Substitutions in an antibody Fv modelled against a DUF6471 protein

The starting design was an antibody Fv that sat across a helical surface and an adjoining acidic loop of its target, a DUF6471 domain-containing protein from Comamonadaceae. All structures and effects on binding described here were predicted by computation, and none was measured.

Target sequence: MTTRTTAASSSQTPEWAEWEELAWSTLVDAMKQHKVGYKVLSRELEKFGIYESPGQLNRKVNRKKFSAAFLLACLEAIDPDGEG

Starting design: VH: DVQLQESGPSLVKPSQTLSLTCSVTGDSITNRQWSWIRKFPGNRLEYMGYVLRVGLTYYNPSLKSRISITRDTSKNQYYLDLNSVTTEDTATYYCANRSLRYWGQGTLVTVSA VL: DIVLTQSPATLSVTPGNSVSLSCRASQSVESYLHWYQQKSHESPRLLIKFATTLLSGIPSRFSGSGSGTDFTLSINSVETEDFGMYFCQQDFSNPFTFGGGTKLEIK

Predicted starting complex, target first:
């Protein structure tokens, strides 16, 4: 068994960069499909007890390194009725 | 087409738990957020709470810790449990999606000794 | 809690005439205000979402206006099938709340 320490470092492998881009495009595409901007996203997230301004959301999304929890909450806030 | 149907007892005694089932057809319950609504005598409506696609829940504070909304995705059903009922919980109970576009037919539950 | 106050409580109208129903919120709900119709022995039916957007299948004689705290549901040329209860509902913030309703009845 190989033990490998993934210490918090500034370097990222090229493989993660592609996955980070996919996570970003998944969220942005869902926002476009449902015509949800950051103002609406902010309002919907507040219903979950998540308090992020539209500007904070815009910066977080476009850093492309947001957490899985952030992604799940945002996707949940977009189109709660499952309608396109 | 999405359809909802409530089922459960029509009579519950005070201090017991009111338990209702919503059976959903026409879509998977994992694709939407789902809610319970009740209508008291006198036409007052109350949004009781809702469950997210990921399974987290949000409840009306007026119900405090008495309410529980759960799902069984294998049966495509979701449930309401309301503990420690009193006669003031007598109402018609509706299941619906979160935005209240699709409604069940409603079921009258009477709380009486 | 955001209180929605509907007026009038009862509105009597002769078919063919037009009516307006009021909903006032205790604080701004922006456009997160929705209108429902409920006829006797039926479930509520969504008419208008986000203050002004008419749902597919709802007759064009129904329209909604307003934002913030003051909202209006208008029915142009009321028809006999329009009689029943009308509710406004906000989902701007938890807990989501309903107005007390307006009964639309034949004069």
């Amino acid at each position: 068994m190989t033990t490998r320490t993934t210490a918090a470092s500034s370097s990222q492998t090229p493989e993660w960069a592609e996955w980070e881009e996919l996570a970003w495009s998944t969220l942005v595409d869902a926002m476009k499909q449902h015509k949800v901007g950051y103002k609406v996203l902010s309002r919907e997230l507040e219903k979950f007890g998540i308090y992020e301004s539209p500007g904070q959301l815009n910066r977080k999304v476009n850093r492309k390194k947001f957490s899985a929890a952030f992604l799940l909450a945002c996707l949940e806030a977009i189109d709660p009725d499952g309608e396109g | 087409d999405v359809q909802l149907q409530e089922s459960g007892p029509s009579l519950v005694k005070p201090s017991q738990t009111l338990s209702l089932t919503c059976s959903v057809t026409g879509d998977s319950i994992t694709n939407r957020q789902w809610s319970w609504i009740r209508k008291f005598p006198g036409n007052r409506l109350e949004y009781m709470g809702y469950v997210l696609r990921v399974g987290l829940t949000y409840y009306n504070p007026s119900l405090k810790s008495r309410i529980s909304i759960t799902r069984d995705t294998s049966k495509n059903q979701y449930y309401l449990d309301l503990n420690s009922v009193t006669t003031e919980d007598t109402a018609t109970y509706y299941c619906a999606n979160r935005s209240l576009r699709y409604w069940g037919q409603g079921t009258l539950v009477t709380v009486s000794a | 809690d955001i209180v929605l106050t509907q007026s009038p409580a009862t509105l009597s109208v002769t078919p063919g005439n037009s009516v307006s129903l009021s909903c006032r919120a205790s604080q701004s709900v922006e456009s997160y205000l929705h209108w429902y119709q409920q006829k006797s022995h039926e479930s509520p039916r969504l008419l208008i979402k986000f203050a002004t957007t008419l749902l597919s299948g709802i007759p064009s004689r129904f329209s909604g206006s307003g934002s913030g705290t003051d909202f209006t549901l208008s029915i142009n040329s009321v028809e006999t099938e329009d009689f029943g209860m009308y509710f406004c509902q906000q989902d701007f913030s938890n807990p989501f709340t309903f107005g007390g309703g307006t009964k639309l009845e034949i004069k």

Residues are numbered sequentially along each chain, not by an antibody convention. The heavy chain covered target Phe48, Glu76 and the loop from Asp79 to Glu83, while the light chain lay against target Arg43 and Lys47. Each round was compared with the parent, the best design up to that point.

Round 1. With heavy Arg32Lys/Arg53Lys, predicted affinity rose. In CDR-H1, Lys32 still packed against target Asp81 and hydrogen-bonded to its backbone, but lacked the salt bridge to Glu83. In CDR-H2, Lys53 kept its packing and main-chain bond with target Glu76 and a bond to the Asp79 backbone, losing the Glu76 salt bridge and bonds to the Leu75 and Glu76 backbones. Heavy Asn31 gained a main-chain bond with target Gly82. The slimmer lysines may have let the loops settle together, though neither was tested alone. This variant became the parent.

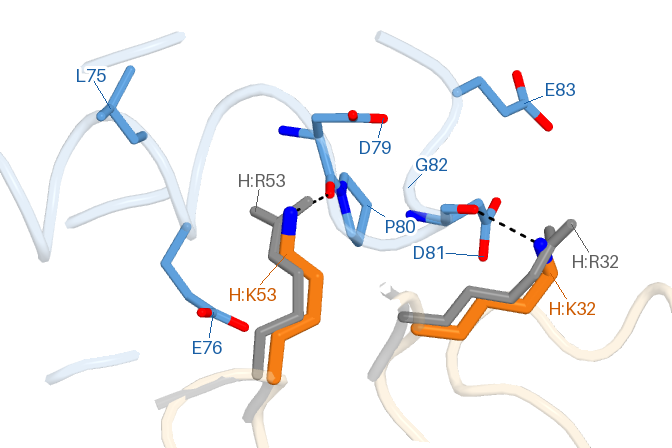
Heavy Arg32Lys/Arg53Lys near target Glu76 and Asp79 to Glu83, with old side chains gray, new ones orange and target residues blue. Here and below, any dashes link polar atoms that lie close in one sampled model; the description keeps to bonds found in a majority of the models.

Round 2. Light Asp91Asn lowered predicted affinity. This CDR-L3 residue bonded to target Lys47 through its own main chain both before and after, so the contacts did not explain the loss.

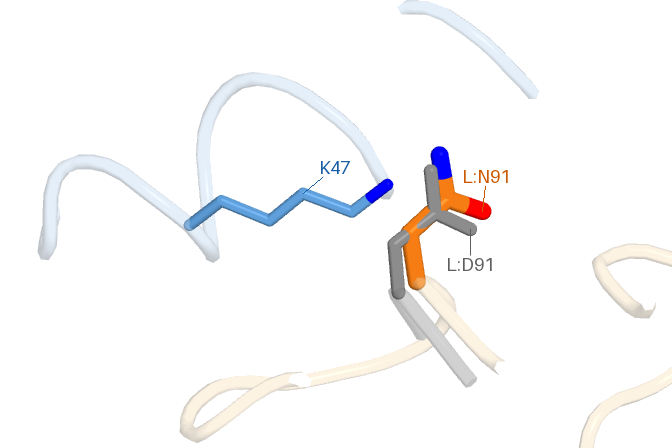
Light Asp91Asn beside target Lys47.

Round 3. Light Phe92Tyr left predicted affinity about the same. Both CDR-L3 rings lay against target Arg43, with a main-chain bond to it. Tyrosine added another hydrogen bond to that arginine without evident benefit, and the parent was kept.

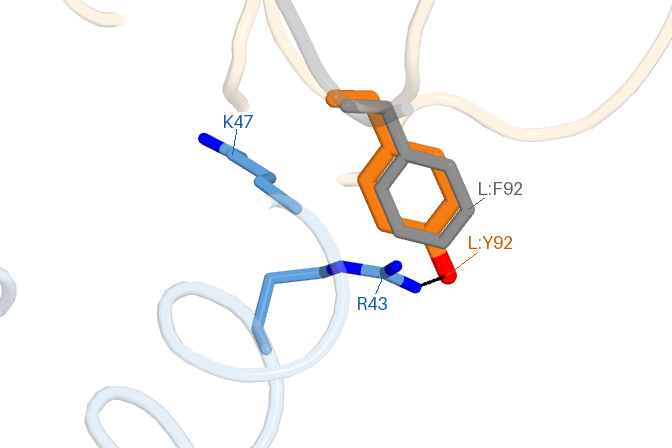
Light Phe92Tyr with target Arg43 and Lys47.

Round 4. For heavy Asn31Thr/Tyr58Phe, predicted affinity was essentially unchanged. Thr31 preserved the main-chain bond with target Gly82. In CDR-H2, Phe58 still rested on target Phe48 but had no hydroxyl to bond to its backbone, suggesting that this bond was dispensable. Neither substitution was retained.

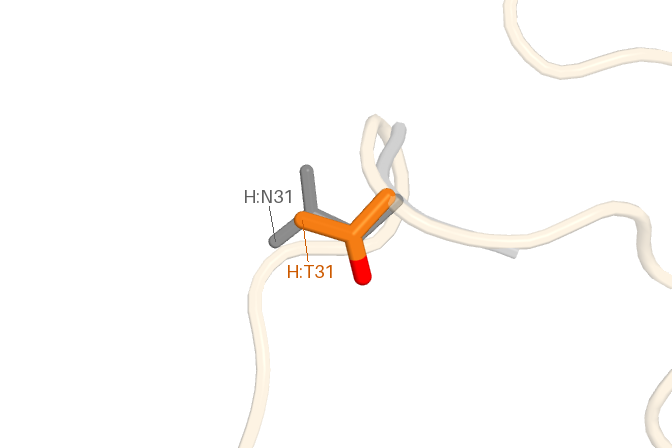
Heavy Asn31Thr, with no target residue near enough to be drawn.

Round 5. Predicted affinity was higher with heavy Tyr58Ile. Isoleucine likewise gave up the hydrogen bond and kept the packing on target Phe48. Because the phenylalanine variant had brought no gain, the compact, branched shape probably mattered more than removal of the hydroxyl. Ile58 was carried forward.

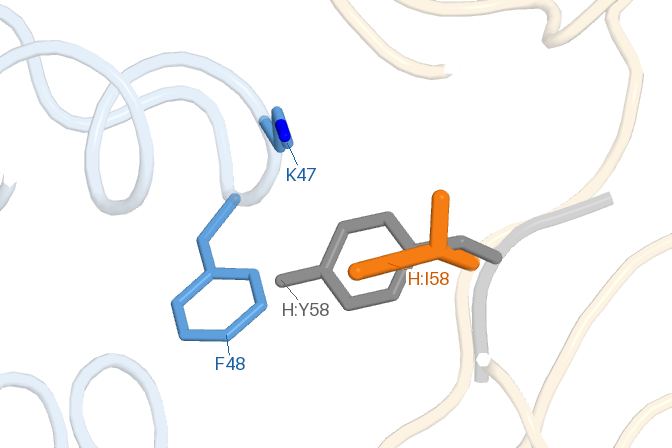
Heavy Tyr58Ile next to target Lys47 and Phe48.

Round 6. Heavy Asn31Ala/Leu52His/Lys53Arg with light Phe92Gln caused a steep fall in predicted affinity. The variant could not be placed reliably on the target, so its contacts were unknown. Polar side chains had replaced heavy Leu52, which covered target Phe48 and Glu76, and light Phe92, which covered target Arg43. Lost nonpolar packing was a plausible cause, but no single substitution could be blamed.

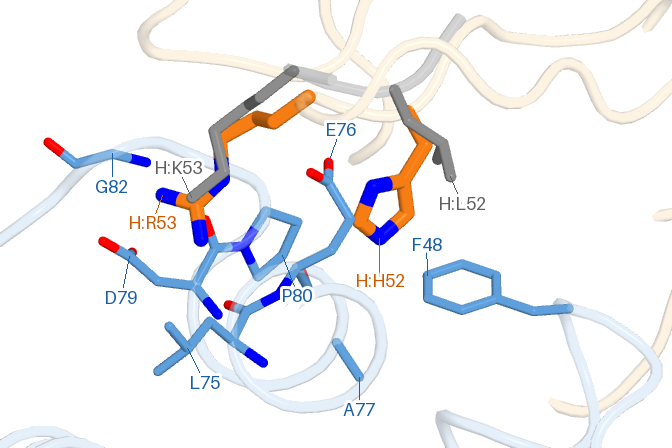
Heavy Leu52His/Lys53Arg, laid onto the earlier design's pose, near target Phe48, Glu76 and Asp79.

Round 7. Light Phe92Trp made little difference to predicted affinity. The larger ring kept the same contacts with target Arg43, and light Glu30 gained a salt bridge to target Lys39. Position 92 thus appeared to accept any of three aromatic side chains. The parent stayed in place.

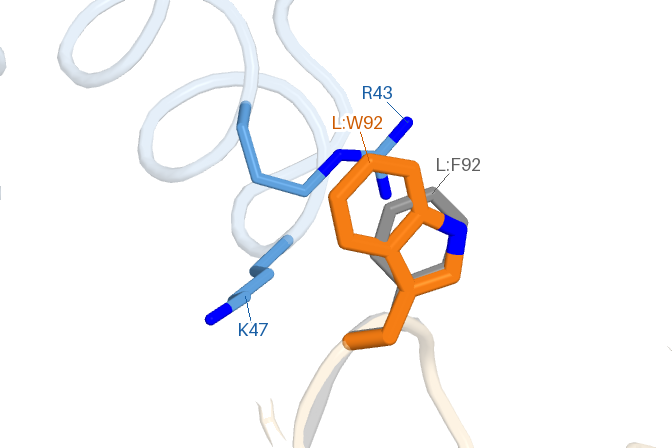
Light Phe92Trp with target Arg43 and Lys47.

Round 8. After light Ser93Ala, predicted affinity held level. This CDR-L3 serine had only grazed target Arg43, and alanine made no lasting contact, consistent with a peripheral position. Serine was kept.

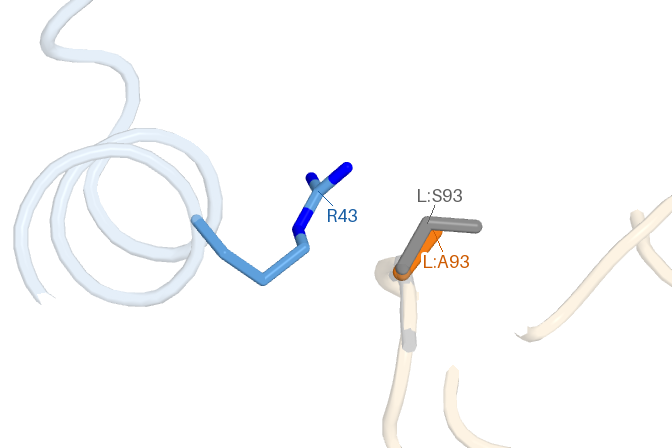
Light Ser93Ala near target Arg43.

Round 9. Heavy Ile29Val/Ser99Thr with light Glu30Asp/Phe92Trp raised predicted affinity. In CDR-H3, Thr99 kept the hydrogen bond to target Asp81 and added packing against Pro80, as its extra methyl group would allow. Light Trp92 stayed on target Arg43, heavy Val29 made no steady contact, and light Asp30 lost a marginal one with target Lys39. Elsewhere, heavy Asn31 gained a second bond to the target Gly82 backbone and heavy Lys53 a salt bridge to target Asp79, while heavy Arg98 lost its bridge to target Glu44. A closer fit to the acidic loop may account for the gain, but only Trp92 had been tested alone, without effect. All four substitutions entered the parent.

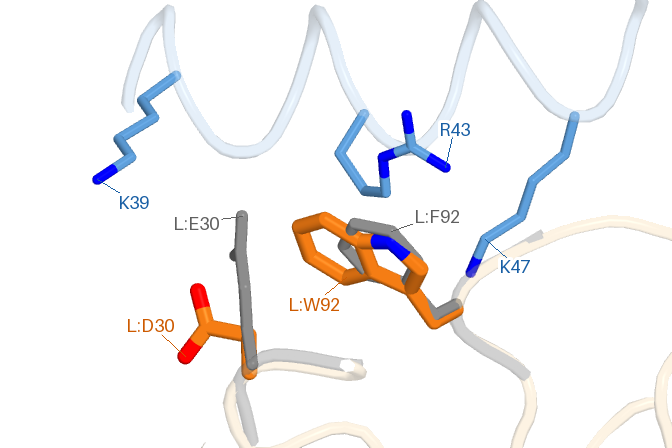
Light Glu30Asp/Phe92Trp with target Lys39, Arg43 and Lys47.

Round 10. Light Asp91Ser produced no appreciable change in predicted affinity and was not adopted. The main-chain bond to target Lys47 persisted. Since serine is also uncharged, loss of charge alone was unlikely to explain the earlier result with asparagine.

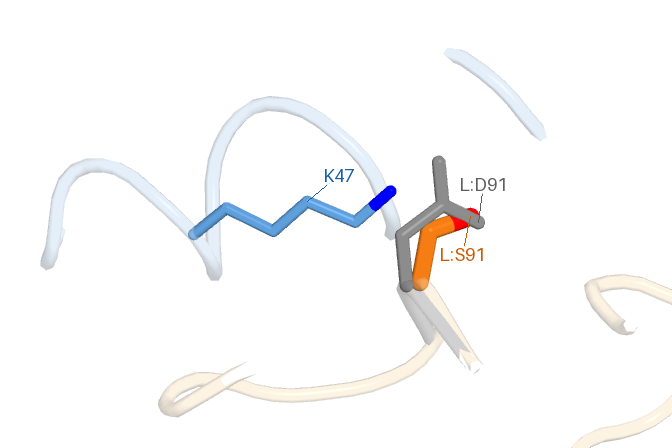
Light Asp91Ser beside target Lys47.

Round 11. Predicted affinity fell with light Tyr32Leu/Ser93Phe. In CDR-L1, Tyr32 had packed on target Arg43 and hydrogen-bonded to Glu44, whereas leucine, shorter and without a polar group, only brushed them and Lys47. Light Phe93 remained as marginal as the serine, and heavy Gln33 gained packing on target Glu76. Removal of the tyrosine was the likelier cause, although it was not isolated.

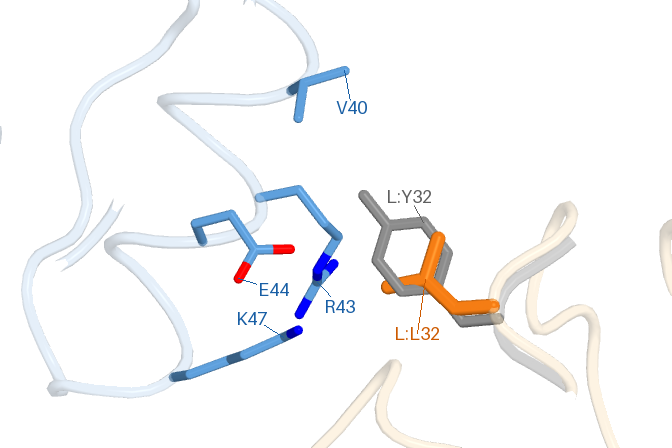
Light Tyr32Leu among target Val40, Arg43, Glu44 and Lys47.

Round 12. Heavy Tyr50Gln/Leu52Tyr with light Tyr32Trp/Ser93Ala gave much lower predicted affinity. Heavy Gln50 lost the tyrosine's faint contact with target Lys47 and Phe48. Heavy Tyr52 still covered target Phe48 and Glu76, but heavy Ile58 and Val54 no longer packed on those respective residues, suggesting that the larger ring crowded CDR-H2. Light Trp32 kept the bond to target Glu44 but shifted from Arg43 to Val40, and light Ala93 stayed peripheral. A restored bridge from heavy Arg98 to target Glu44 did not compensate.

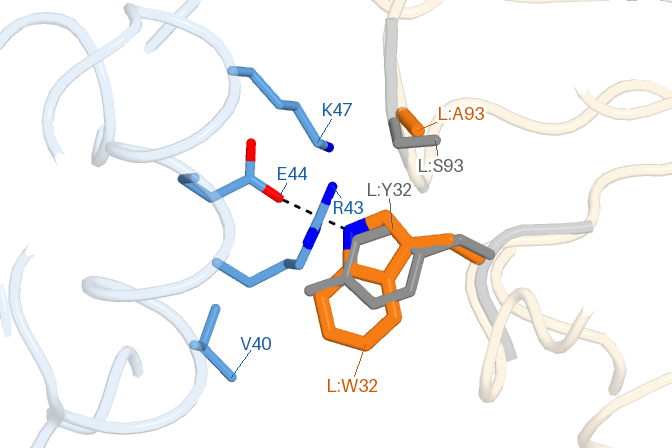
Light Tyr32Trp/Ser93Ala near target Val40, Arg43, Glu44 and Lys47.

Round 13. With heavy Asn31Ser/Lys32Tyr/Lys53Arg/Ile58Tyr, predicted affinity dropped sharply. Ser31 lost both bonds to target Gly82, and Tyr32 kept only the packing on target Asp81. Arg53 exchanged the lysine's contacts for a lone salt bridge to target Glu76, while Tyr58 lost touch with target Phe48. Heavy Gln33 also released target Pro80 and the Glu76 backbone. Despite new contacts with target Glu44 and Lys47, the heavy chain appeared to have slipped off much of the acidic loop.

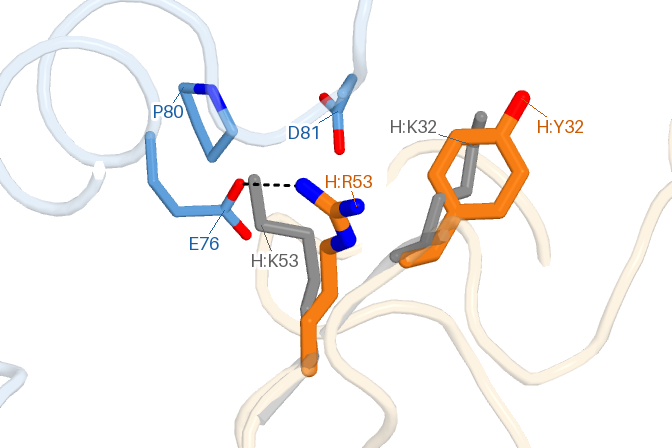
Heavy Lys32Tyr/Lys53Arg near target Glu76, Pro80 and Asp81, with the old binder laid onto the new pose.

Round 14. Heavy Ile58Pro/Arg98Lys with light Tyr32Trp/Phe96Trp also left predicted affinity far below that of the parent. Heavy Pro58 no longer packed on target Phe48, and heavy Lys98 remained near the like charge of target Lys47. Light Trp32 kept the tyrosine's contacts and added target Val40, while light Trp96 lay against target Lys47 as phenylalanine had. Some contacts formed elsewhere, but heavy Asn31 lost its bonds to target Gly82, and heavy Gln33 its bond to the target Glu76 backbone. A proline in CDR-H2 and two bulkier rings may together have displaced the heavy chain.

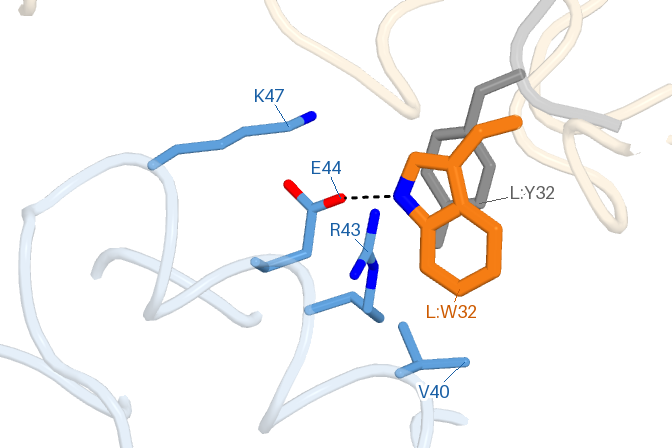
Light Tyr32Trp among target Val40, Arg43, Glu44 and Lys47.

Round 15. Heavy Arg98Lys alone left predicted affinity near the parent's and was not kept. Either CDR-H3 side chain placed a positive charge close to target Lys47. This substitution was therefore unlikely to have caused the preceding loss by itself.

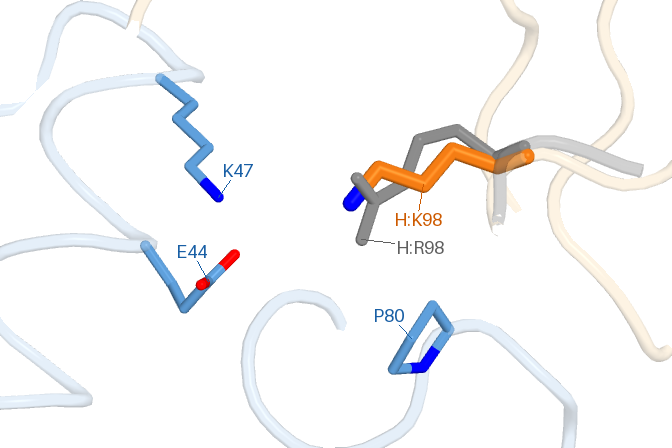
Heavy Arg98Lys with target Glu44, Lys47 and Pro80.

Round 16. Heavy Lys53Ala reduced predicted affinity. Alanine kept the main-chain bond to target Glu76 but lost the packing there, along with the salt bridge and hydrogen bond to Asp79. Heavy Asn31 and Gln33 also lost backbone bonds with target Gly82 and Pro80, respectively. The long, positive side chain thus seemed to hold the acidic loop against CDR-H1.

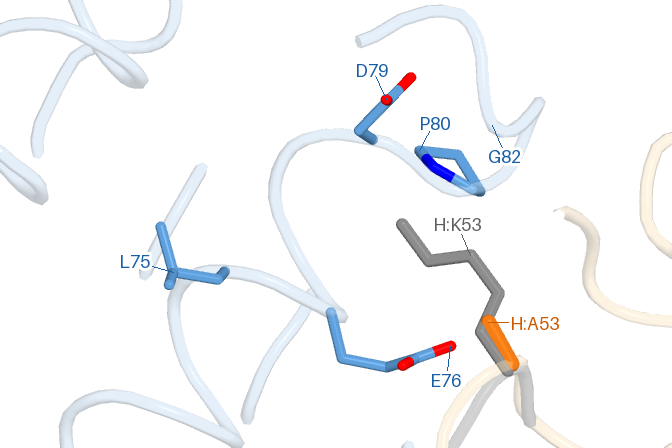
Heavy Lys53Ala near target Leu75, Glu76, Asp79, Pro80 and Gly82.

Round 17. Predicted affinity was far lower for heavy Asn31Tyr/Lys32Asn/Asn97Arg/Thr99Asn. Tyr31 lost contact with target Gly82, and Asn32 and Arg97 only skimmed target Asp81, to which their predecessors had hydrogen-bonded. Asn99 packed on target Asp81 and bonded to Glu83, giving up the threonine's Asp81 bond and Pro80 packing. Heavy Lys53 also lost its bridge to target Asp79. Dismantling the bonds around Asp81 probably drove the loss, and an arginine near these acidic residues did not offset it.

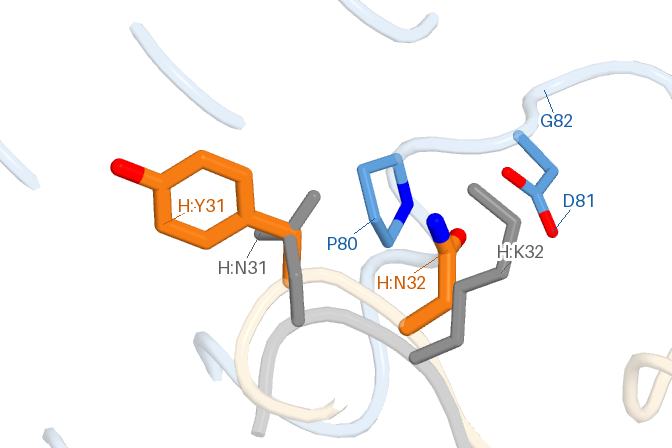
Heavy Asn31Tyr/Lys32Asn beside target Pro80, Asp81 and Gly82.

Round 18. Heavy Gln33Pro led to a fall in predicted affinity. This CDR-H1 glutamine had bonded to the side chain and backbone of target Glu76 and, through its main chain, to Pro80. Proline, which has neither a side-chain amide nor a backbone NH, kept only the Pro80 packing. Heavy Asn31 and Lys32 lost their bonds to target Gly82 and Asp81 as well, suggesting that Gln33 supported its neighbours.

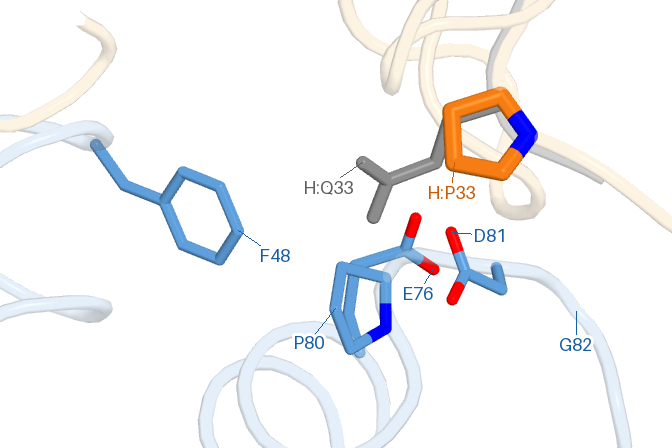
Heavy Gln33Pro with target Phe48, Glu76, Pro80, Asp81 and Gly82.

The best design was that of round 9, which carried heavy Ile29Val/Arg32Lys/Arg53Lys/Tyr58Ile/Ser99Thr and light Glu30Asp/Phe92Trp. Its predicted affinity was much higher than that of the starting design, and its interface was modelled with confidence.

Final design: VH: DVQLQESGPSLVKPSQTLSLTCSVTGDSVTNKQWSWIRKFPGNRLEYMGYVLKVGLTIYNPSLKSRISITRDTSKNQYYLDLNSVTTEDTATYYCANRTLRYWGQGTLVTVSA VL: DIVLTQSPATLSVTPGNSVSLSCRASQSVDSYLHWYQQKSHESPRLLIKFATTLLSGIPSRFSGSGSGTDFTLSINSVETEDFGMYFCQQDWSNPFTFGGGTKLEIK

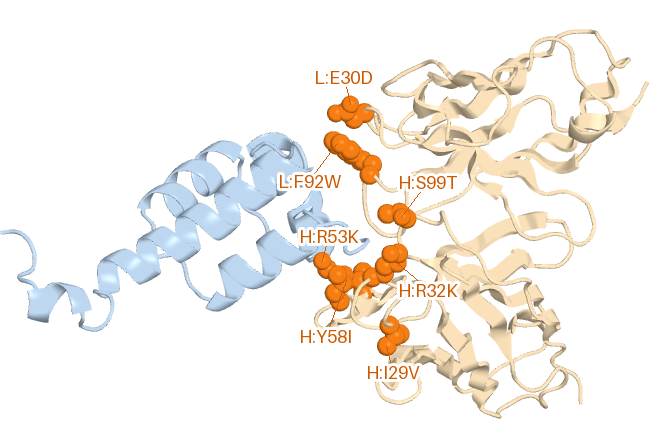
The whole final complex, with the target pale blue, the binder pale orange and side chains that differ from the start as orange spheres.

Overall, the predictions favored a close hold on target Glu76 and Asp79 to Gly82. This came from backbone bonds along heavy Asn31, Lys32 and Gln33, a long cationic Lys53, and small polar residues at heavy 97 and 99 that bonded to target Asp81. At target Phe48 they favored aliphatic side chains, heavy Leu52 and Ile58. On the helical side they favored an aromatic ring at light 92 against target Arg43 and, less certainly, tyrosine at light 32 to reach target Glu44 as well, with light Phe96 resting on target Lys47.

Light 93 tolerated alanine and heavy 98 lysine, while extra hydrogen bonds or salt bridges did not reliably raise predicted affinity. The predictions argued against proline at heavy 33, alanine at heavy 53 and asparagine at light 91, and against combinations that disturbed the packing on target Phe48 or the hydrogen bonds around target Asp81.